User: The target is the tetratricopeptide repeat-containing protein from Sinomicrobium oceani.

Target sequence: MSEVCLNHIEEYWKSRTVASNTLFNEEKYTEALAGYKEALYRAEVLNNHFETCKSSEIPFIQIYMISCNNMAFTYLEMKQQKKAEAILRRSMYYLLHQLRKKAMKDCKIMLQKELQRASVSYLHHIDKANRDTQLVTLLESMRATEGKTN

Starting binder: MTEQEKLIKALERVMKNYRPLKYSIIVSVIQDGITTVDELAEKLKKNELLQYQPPSSPKVIESILKKVKEELK

Computed backbone of the complex, before any changes:
Amino acid sequence: MSEVCLNHIEEYWKSRTVASNTLFNEEKYTEALAGYKEALYRAEVLNNHFETCKSSEIPFIQIYMISCNNMAFTYLEMKQQKKAEAILRRSMYYLLHQLRKKAMKDCKIMLQKELQRASVSYLHHIDKANRDTQLVTLLESMRATEGKTN
Amino acid sequence: MTEQEKLIKALERVMKNYRPLKYSIIVSVIQDGITTVDELAEKLKKNELLQYQPPSSPKVIESILKKVKEELK
């Protein structure tokens, strides 16, 4: 896919996100979710072409994370903690997957920062009873290992 | 209540109509150990991630910070 096509996809993502933020702030949560799902689809297309996104300086990782977060926050406003948890958990596994890729070696520091931020968001927003125990254990072990690496 | 907890509660009240941005800012407060409005203002000037939550113009950010400062008095 060409740089011109990916730049159009990024611009659509921005436009859809802005429109959905307006709906969210008007408490039209179902419509906001539909818009954020369309934005997430565009974020996935950008990620499928990540090499061209890198050369075009399209922030495909941040775009994906924002799209997941916006859906999760909408679910939180709708009192749907389990669905919010699932999307936040998905976004953290996405970051872990990216960290394992050799092609993402130059993004490692940024990916680690995004994961730390996602961990703070998950632990702050998701009630303990709704948290995935396996994920929490993984996040805690990564914090201890990070301290020892340096 | 700690100073950071007071800051977070003020943000929750002030940013009722900026909810996607509210969630993002609260995460930054926790992650960076921010306890004062001045620290928050400094972080927001440097945080490029806020540009991906498009309603967050400089004027909006300034208005939010002013209201938070008033809330904490």
């Amino acid at each position: 896919m060409s740089e011109v096509c990916l730049n159009h996809i990024e611009e659509y993502w921005k436009s859809r996100t802005v429109a959905s933020n307006t709906l969210f702030n008007e408490e039209k949560y179902t419509e906001a979710l539909a818009g954020y799902k369309e934005a997430l689809y565009r974020a996935e297309v950008l990620n499928n072409h990540f090499e061209t996104c890198k050369s075009s300086e399209i922030p495909f990782i941040q775009i994906y994370m924002i799209s997941c977060n916006n859906m999760a926050f909408t679910y939180l406003e709708m009192k749907q903690q389990k669905k919010a948890e699932a999307i936040l958990r998905r976004s953290m596994y996405y970051l872990l997957h990216q960290l394992r890729k050799k092609a993402m070696k130059d993004c490692k520091i940024m990916l680690q920062k995004e994961l730390q931020r996602a961990s703070v968001s998950y632990l702050h927003h998701i009630d303990k009873a709704n948290r995935d125990t396996q994920l929490v254990t993984l996040l805690e072990s990564m914090r201890a290992t990070e301290g020892k690496t340096n | 209540m700690t100073e950071q907890e007071k800051l977070i509660k003020a943000l929750e009240r002030v940013m009722k109509n900026y909810r996607p941005l509210k969630y993002s800012i609260i995460v930054s407060v926790i992650q960076d150990g921010i306890t004062t409005v001045d620290e928050l203002a400094e972080k927001l000037k440097k945080n490029e991630l806020l540009q991906y939550q498009p309603p967050s113009s400089p004027k909006v950010i300034e208005s939010i910070l002013k209201k938070v400062k008033e809330e904490l008095k």

Reply: All structures and outcomes here are computed predictions, not experimental measurements.

User: What does p.Tyr18Gln do to the binder?

Reply: It scores below the starting design. Loop residue Tyr18 only grazes target Asn25, yet glutamine leaves no reliably predicted pose. That slight contact doesn't explain the loss.

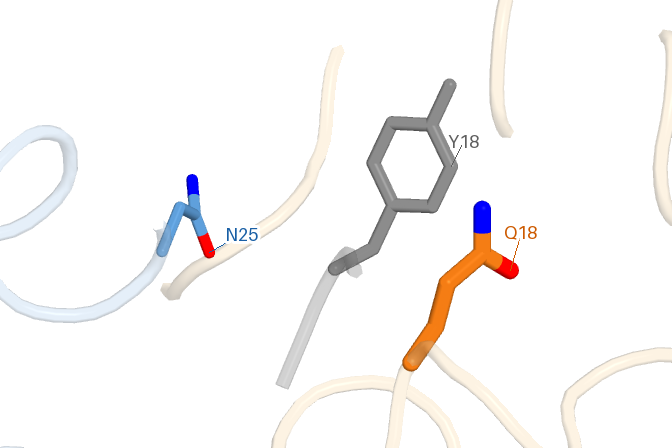
The p.Tyr18Gln site beside target Asn25, with the old side chain gray, the new one orange and target residues blue. Dashes in these pictures mark polar contacts in a single prediction; a bond that most other predictions lack is treated as absent in the text.

User: What about p.Ser24Ala, p.Val27Ile, p.Gln31Asn and p.Pro55Lys together?

Reply: This variant scores about level with the start, which remains the working design. In helix 2, Ala24 loses serine's hydrogen bonds to target Arg117, and Ile27 loses contact with target Ser121. The pose shifts, with Asn31 hydrogen-bonding to the target's Lys113 backbone and the Lys55 backbone to target Asn25. Gains and losses may cancel.

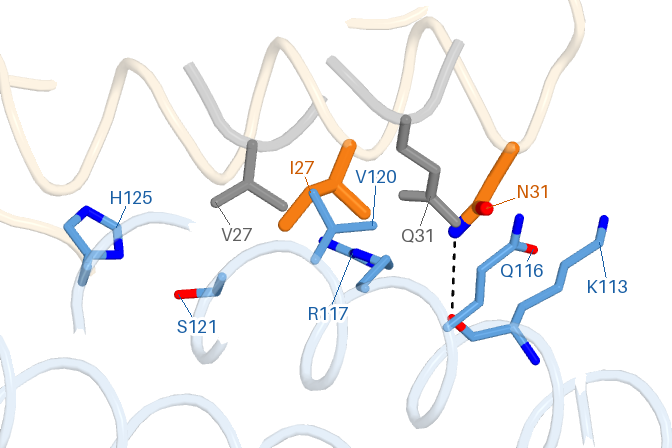
Substitutions p.Val27Ile and p.Gln31Asn near target Lys113, Arg117 and Val120.

User: And p.Val27Ser?

Reply: It scores below the working design. Val27 rests against target Arg117, Val120 and Ser121, whereas serine yields no dependable pose. A small polar group probably covers this patch poorly.

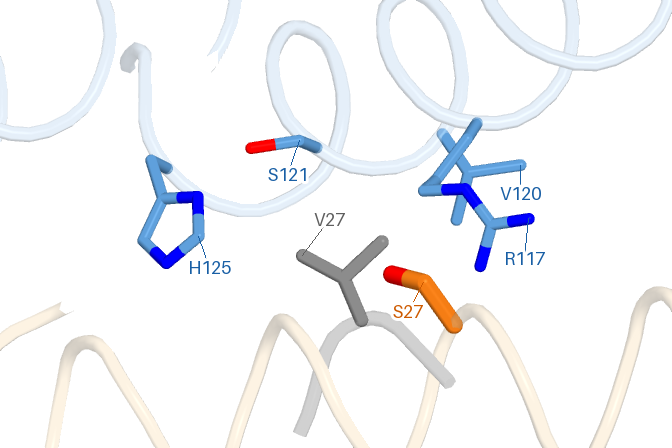
The p.Val27Ser site with target Arg117, Val120 and Ser121.

User: How does p.Ser24Tyr fare?

Reply: It scores far above the start and becomes the working design. Position 24 keeps its backbone hydrogen bond to target Arg117 and trades the side-chain bond for packing, plausibly because a ring offers arginine a broad surface. The pose also shifts: binder Pro20 reaches target Phe73, and binder Arg19 leaves target Phe24, Asn25 and Tyr29 to hydrogen-bond with the target's His124 backbone.

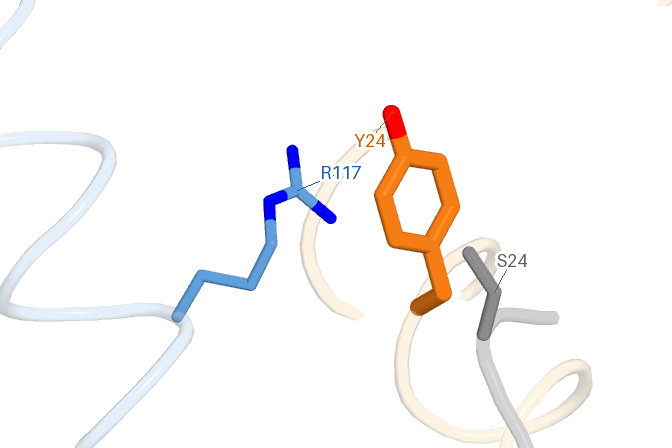
The p.Ser24Tyr site beside target Arg117.

User: What happens with p.Tyr23Gly, p.Tyr24Arg, p.Ser28Ala and p.Gln53Met?

Reply: The combination scores far below the working design, with no reliable pose. It removes the rings lying against target His124, His125 and Arg117 and the Ser28 hydroxyl that bonds to that arginine, while altering a contact with target Ile66. No single substitution can be blamed.

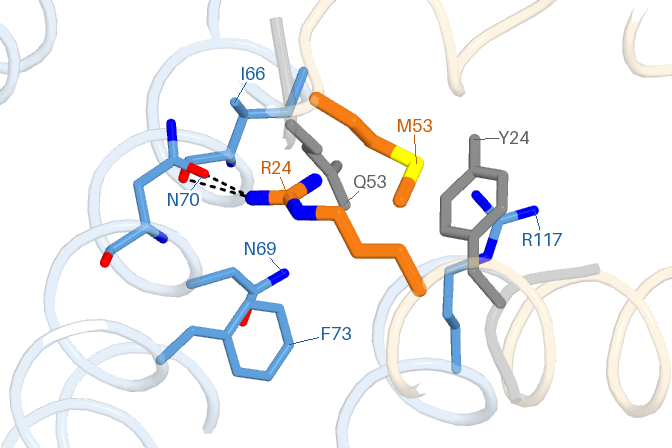
Substitutions p.Tyr24Arg and p.Gln53Met with target Arg117, Ile66 and Asn70.

User: And p.Tyr23Arg, p.Tyr52Glu, p.Gln53Leu and p.Pro54Leu?

Reply: These score far below the working design, and the binder cannot be placed with confidence. In its loop, Tyr52 normally covers target Trp13, Lys14, Thr17 and Val18, while Pro54 meets target Asn21 and Phe24. Glutamate seems a poor replacement for that broad ring, though the other substitutions may contribute.

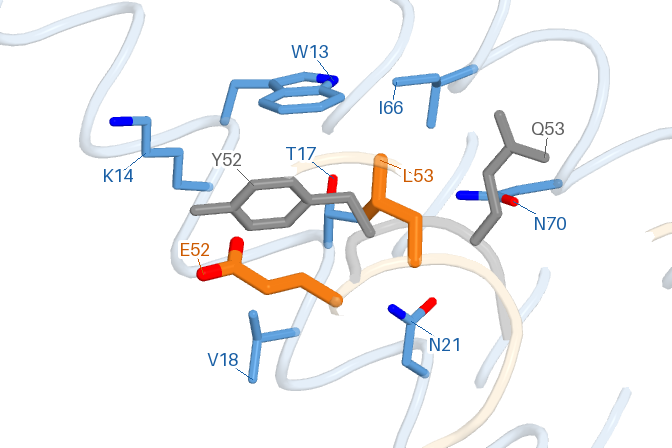
Substitutions p.Tyr52Glu and p.Gln53Leu, laid onto the earlier pose, near target Trp13, Val18 and Ile66.

User: What does p.Gln53Leu do alone?

Reply: It scores below the working design. Both glutamine and leucine lie against target Ile66, so the contacts leave the drop unexplained.

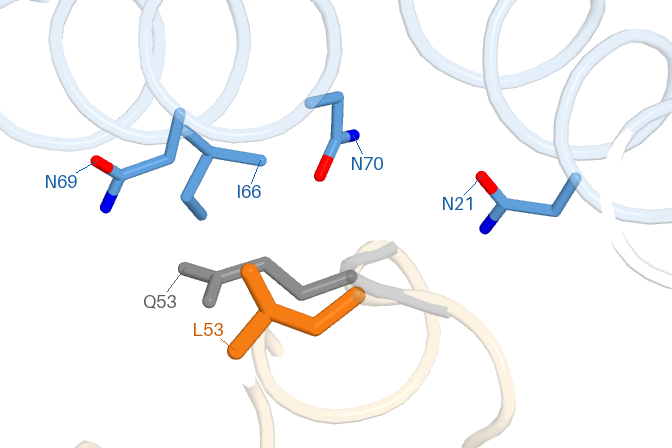
The p.Gln53Leu site with target Asn21, Ile66 and Asn70.

User: How about p.Tyr23Asp, p.Tyr24Trp, p.Val27Leu and p.Tyr52Glu?

Reply: This variant scores far below the working design and has no trustworthy pose. Carboxylates replace the rings at target His124 and Trp13, and bulkier residues face target Arg117. Lost aromatic packing is one plausible cause.

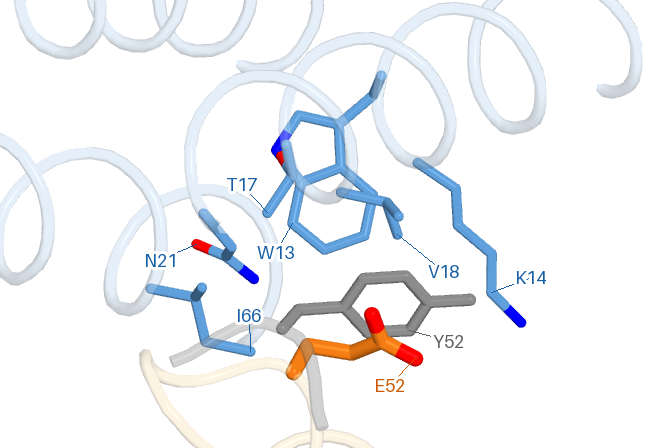
The p.Tyr52Glu site with target Trp13, Lys14, Thr17 and Val18.

User: And p.Pro20Ala, p.Tyr23His, p.Tyr52Arg and p.Pro55Ala?

Reply: Together they score far below the working design, without a convincing pose. Binder Pro55 only brushes target Asn25, so losing the two tyrosines, or Pro20 against target Phe73, probably matters more.

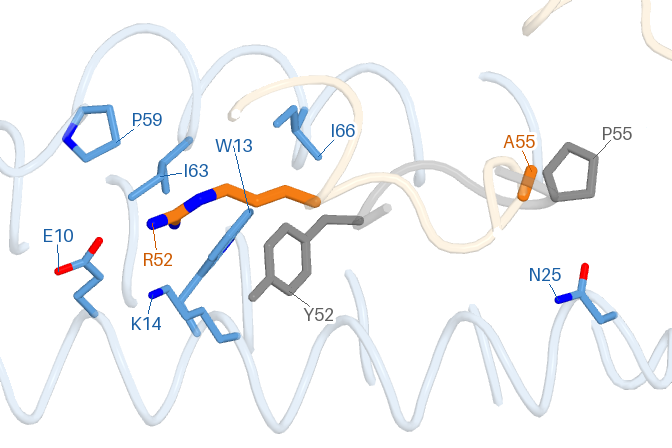
Substitutions p.Tyr52Arg and p.Pro55Ala, laid onto the earlier pose, near target Trp13, Lys14 and Asn25.

User: What comes of p.Asn17Gly?

Reply: Glycine scores below the working design. Neither residue makes a lasting target contact from this loop position, so contacts offer no explanation. Extra backbone flexibility is a possibility.

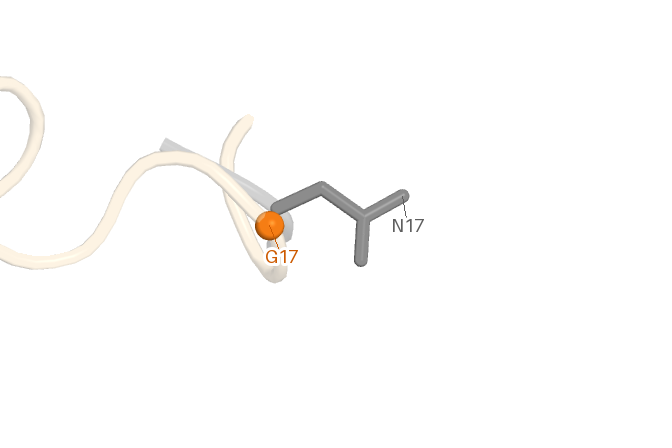
The p.Asn17Gly site, with no target residue close enough to draw.

User: What about p.Pro20Trp, p.Tyr23Asn, p.Tyr24Trp and p.Ser28Trp?

Reply: The set scores far below the working design. Trp20 reaches beyond target Phe73 to Leu76, Glu77 and His125, and Asn23 hydrogen-bonds to target His124 and His125. However, positions 24 and 28 lose their hydrogen bonds to target Arg117, and binder Arg19 loses its bond to target His124. The added contacts apparently fail to compensate.

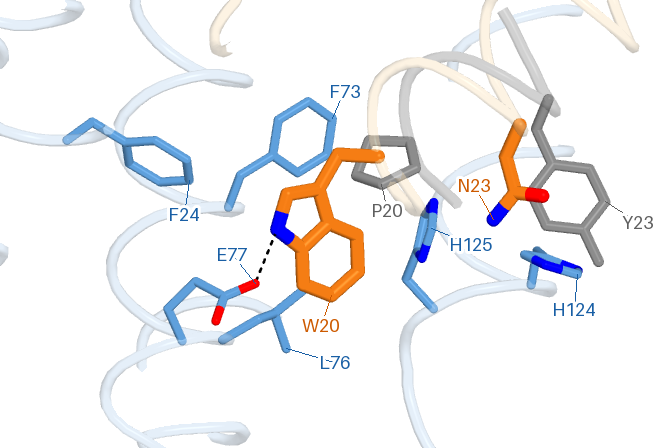
Substitutions p.Pro20Trp and p.Tyr23Asn with target Phe73, Glu77, His124 and His125.

User: And p.Tyr24Asp, p.Val27Phe, p.Ser28Gly and p.Pro54Leu?

Reply: They score far below the working design. Phe27 adds contact with target Gln116, and Leu54 with target Tyr36 and Asn70. But Asp24 and Gly28 largely release target Arg117, and binder Asp32 loses its salt bridge to target Lys113. An opposite charge at position 24 does not appear to replace the ring.

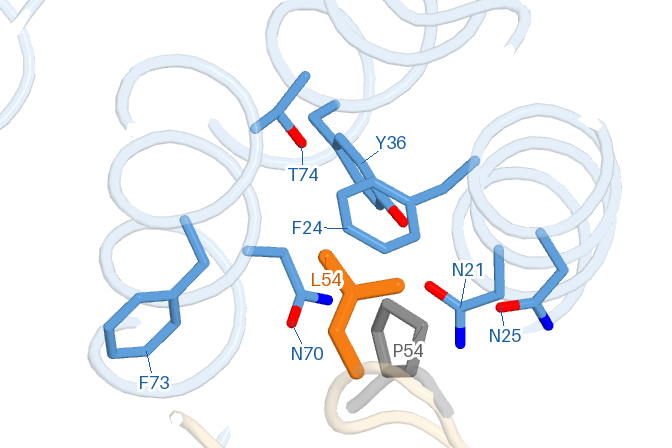
The p.Pro54Leu site with target Asn21, Phe24, Tyr36 and Asn70.

User: How do p.Tyr23Arg, p.Val27Leu, p.Gln51Tyr and p.Pro54Leu fare?

Reply: This variant scores far below the working design. Arg23 scarcely reaches target His124, Leu27 keeps only target Val120, and Tyr51 loses the backbone hydrogen bond to target Asn21. Leu54 again broadens its contacts, but a looser helix 2 may outweigh that.

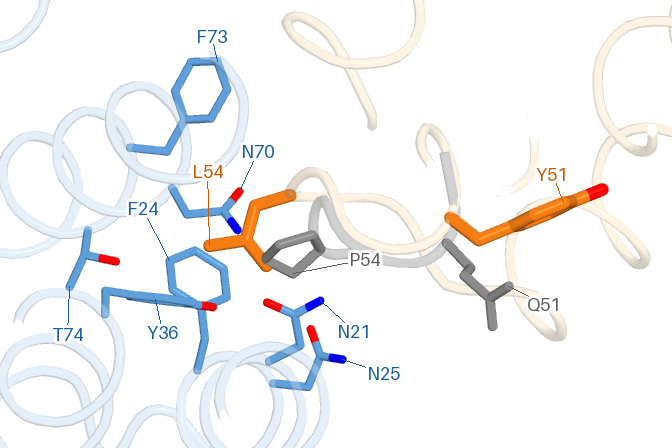
Substitutions p.Pro54Leu and p.Gln51Tyr near target Asn21, Phe24 and Tyr36.

User: What does p.Ser28Asn do?

Reply: It scores far below the working design. Asparagine still hydrogen-bonds to target Arg117, but the binder's Tyr24 backbone no longer does, and binder Arg19 loses its bond to target His124. The longer side chain may disturb how helix 2 sits.

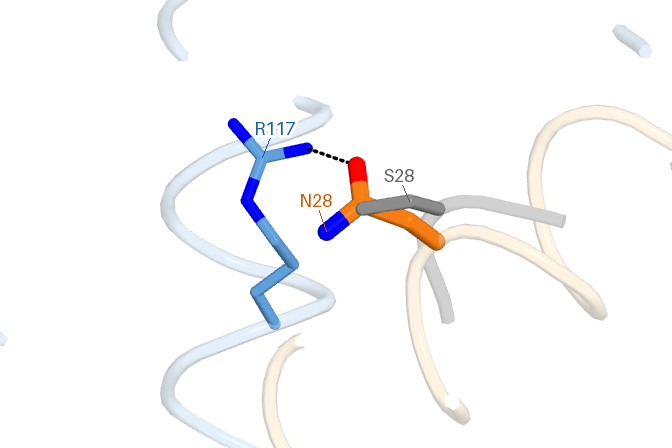
The p.Ser28Asn site beside target Arg117.

User: And p.Arg19Gln?

Reply: Glutamine scores far below the working design. The loop arginine hydrogen-bonds to the target's His124 backbone, whereas glutamine merely skims His124 and His125. Arginine's reach, charge or both seem important.

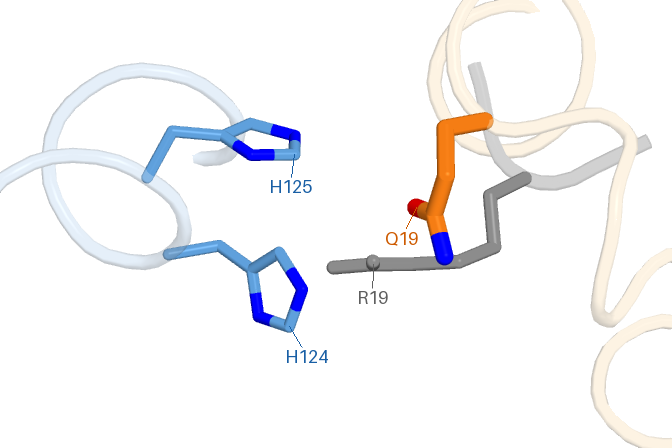
The p.Arg19Gln site with target His124 and His125.

User: What about p.Tyr24His, p.Leu49Tyr, p.Gln51Gly and p.Tyr52Ala?

Reply: The combination scores far below the working design, and no reliable pose emerges. Alanine removes the ring at target Trp13, while tyrosine may crowd the place Leu49 occupies against target Pro59, Gln62 and Ile66. The individual effects cannot be separated.

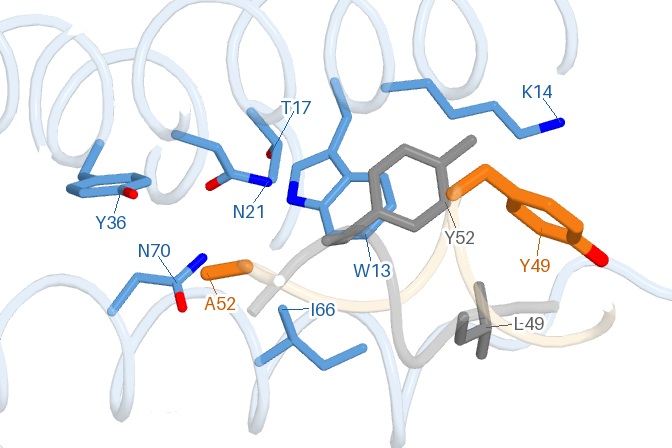
Substitutions p.Tyr52Ala and p.Leu49Tyr with target Trp13, Thr17 and Ile66.

User: And p.Ser28Met, p.Asp32Glu, p.Gln53Leu and p.Pro55Glu?

Reply: This variant scores above the working design and replaces it, carrying all four substitutions forward. Met28 gives up the hydrogen bond to target Arg117, and Glu32 the salt bridge to target Lys113. In exchange, the Leu53 and Glu55 backbones hydrogen-bond to target Asn21 and Asn25 respectively, and Glu55 lies against target Phe24. Binder Arg19 moves onto target Phe73 and Leu76, forming a salt bridge with target Glu77.

Replacing proline may let the loop settle better, but no substitution can take sole credit. Since p.Gln53Leu alone scores lower, its effect is either outweighed or dependent on context.

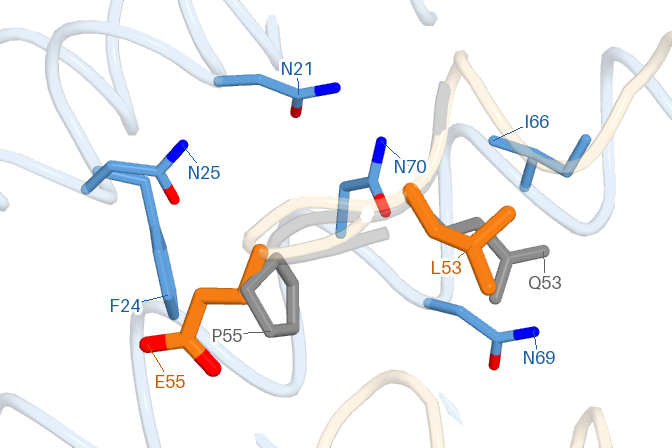
Substitutions p.Gln53Leu and p.Pro55Glu with target Asn21, Phe24, Asn25 and Ile66.

User: How does p.Val27Leu fare?

Reply: It scores far below the new working design. Leucine still meets target Arg117 and Val120, but binder Arg19, Tyr23 and Gln31 lose packing against target Leu76, Val120 and Gln116 respectively. Its extra length may nudge the helix outward.

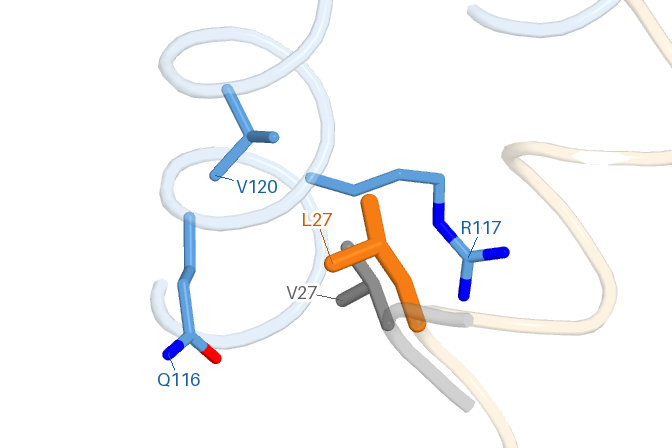
The p.Val27Leu site with target Gln116, Arg117 and Val120.

User: Which design is best overall?

Reply: The one carrying p.Ser24Tyr, p.Ser28Met, p.Asp32Glu, p.Gln53Leu and p.Pro55Glu. It scores far above the start, with a confidently predicted interface.

Final binder: MTEQEKLIKALERVMKNYRPLKYYIIVMVIQEGITTVDELAEKLKKNELLQYLPESSPKVIESILKKVKEELK

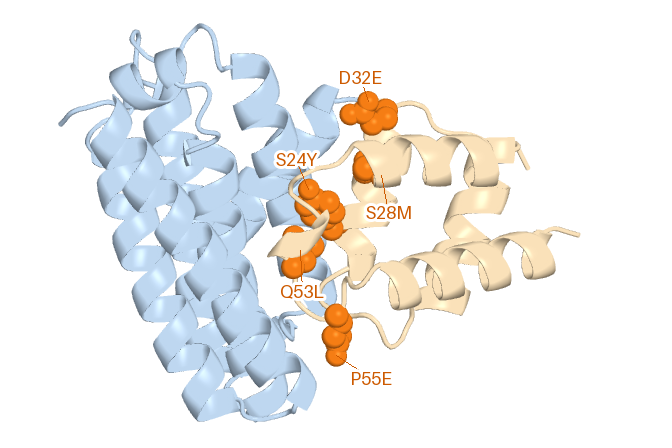
The final complex, with the target pale blue, the binder pale orange and side chains that differ from the start as orange spheres.

User: What does this target want from a binder?

Reply: On helix 2, the predictions favor tyrosine at position 24 against target Arg117, the clearest single gain, and compact, nonpolar Val27 against target Val120, where both serine and leucine do worse. They also favor a long, positive side chain at position 19, finally paired with target Glu77.

Binder Tyr23 covers target His124 and His125, and Tyr52 covers the patch around target Trp13. Both rings appear worth keeping, although that evidence comes only from combined substitutions. Binder positions 52 to 55 seem best served by a backbone able to hydrogen-bond with target Asn21, Asn25 and Asn70.

The predictions disfavor glycine at binder position 17, glutamine at 18 or 19, asparagine at 28, and combinations that add bulky contacts while loosening those around target Arg117 and His124.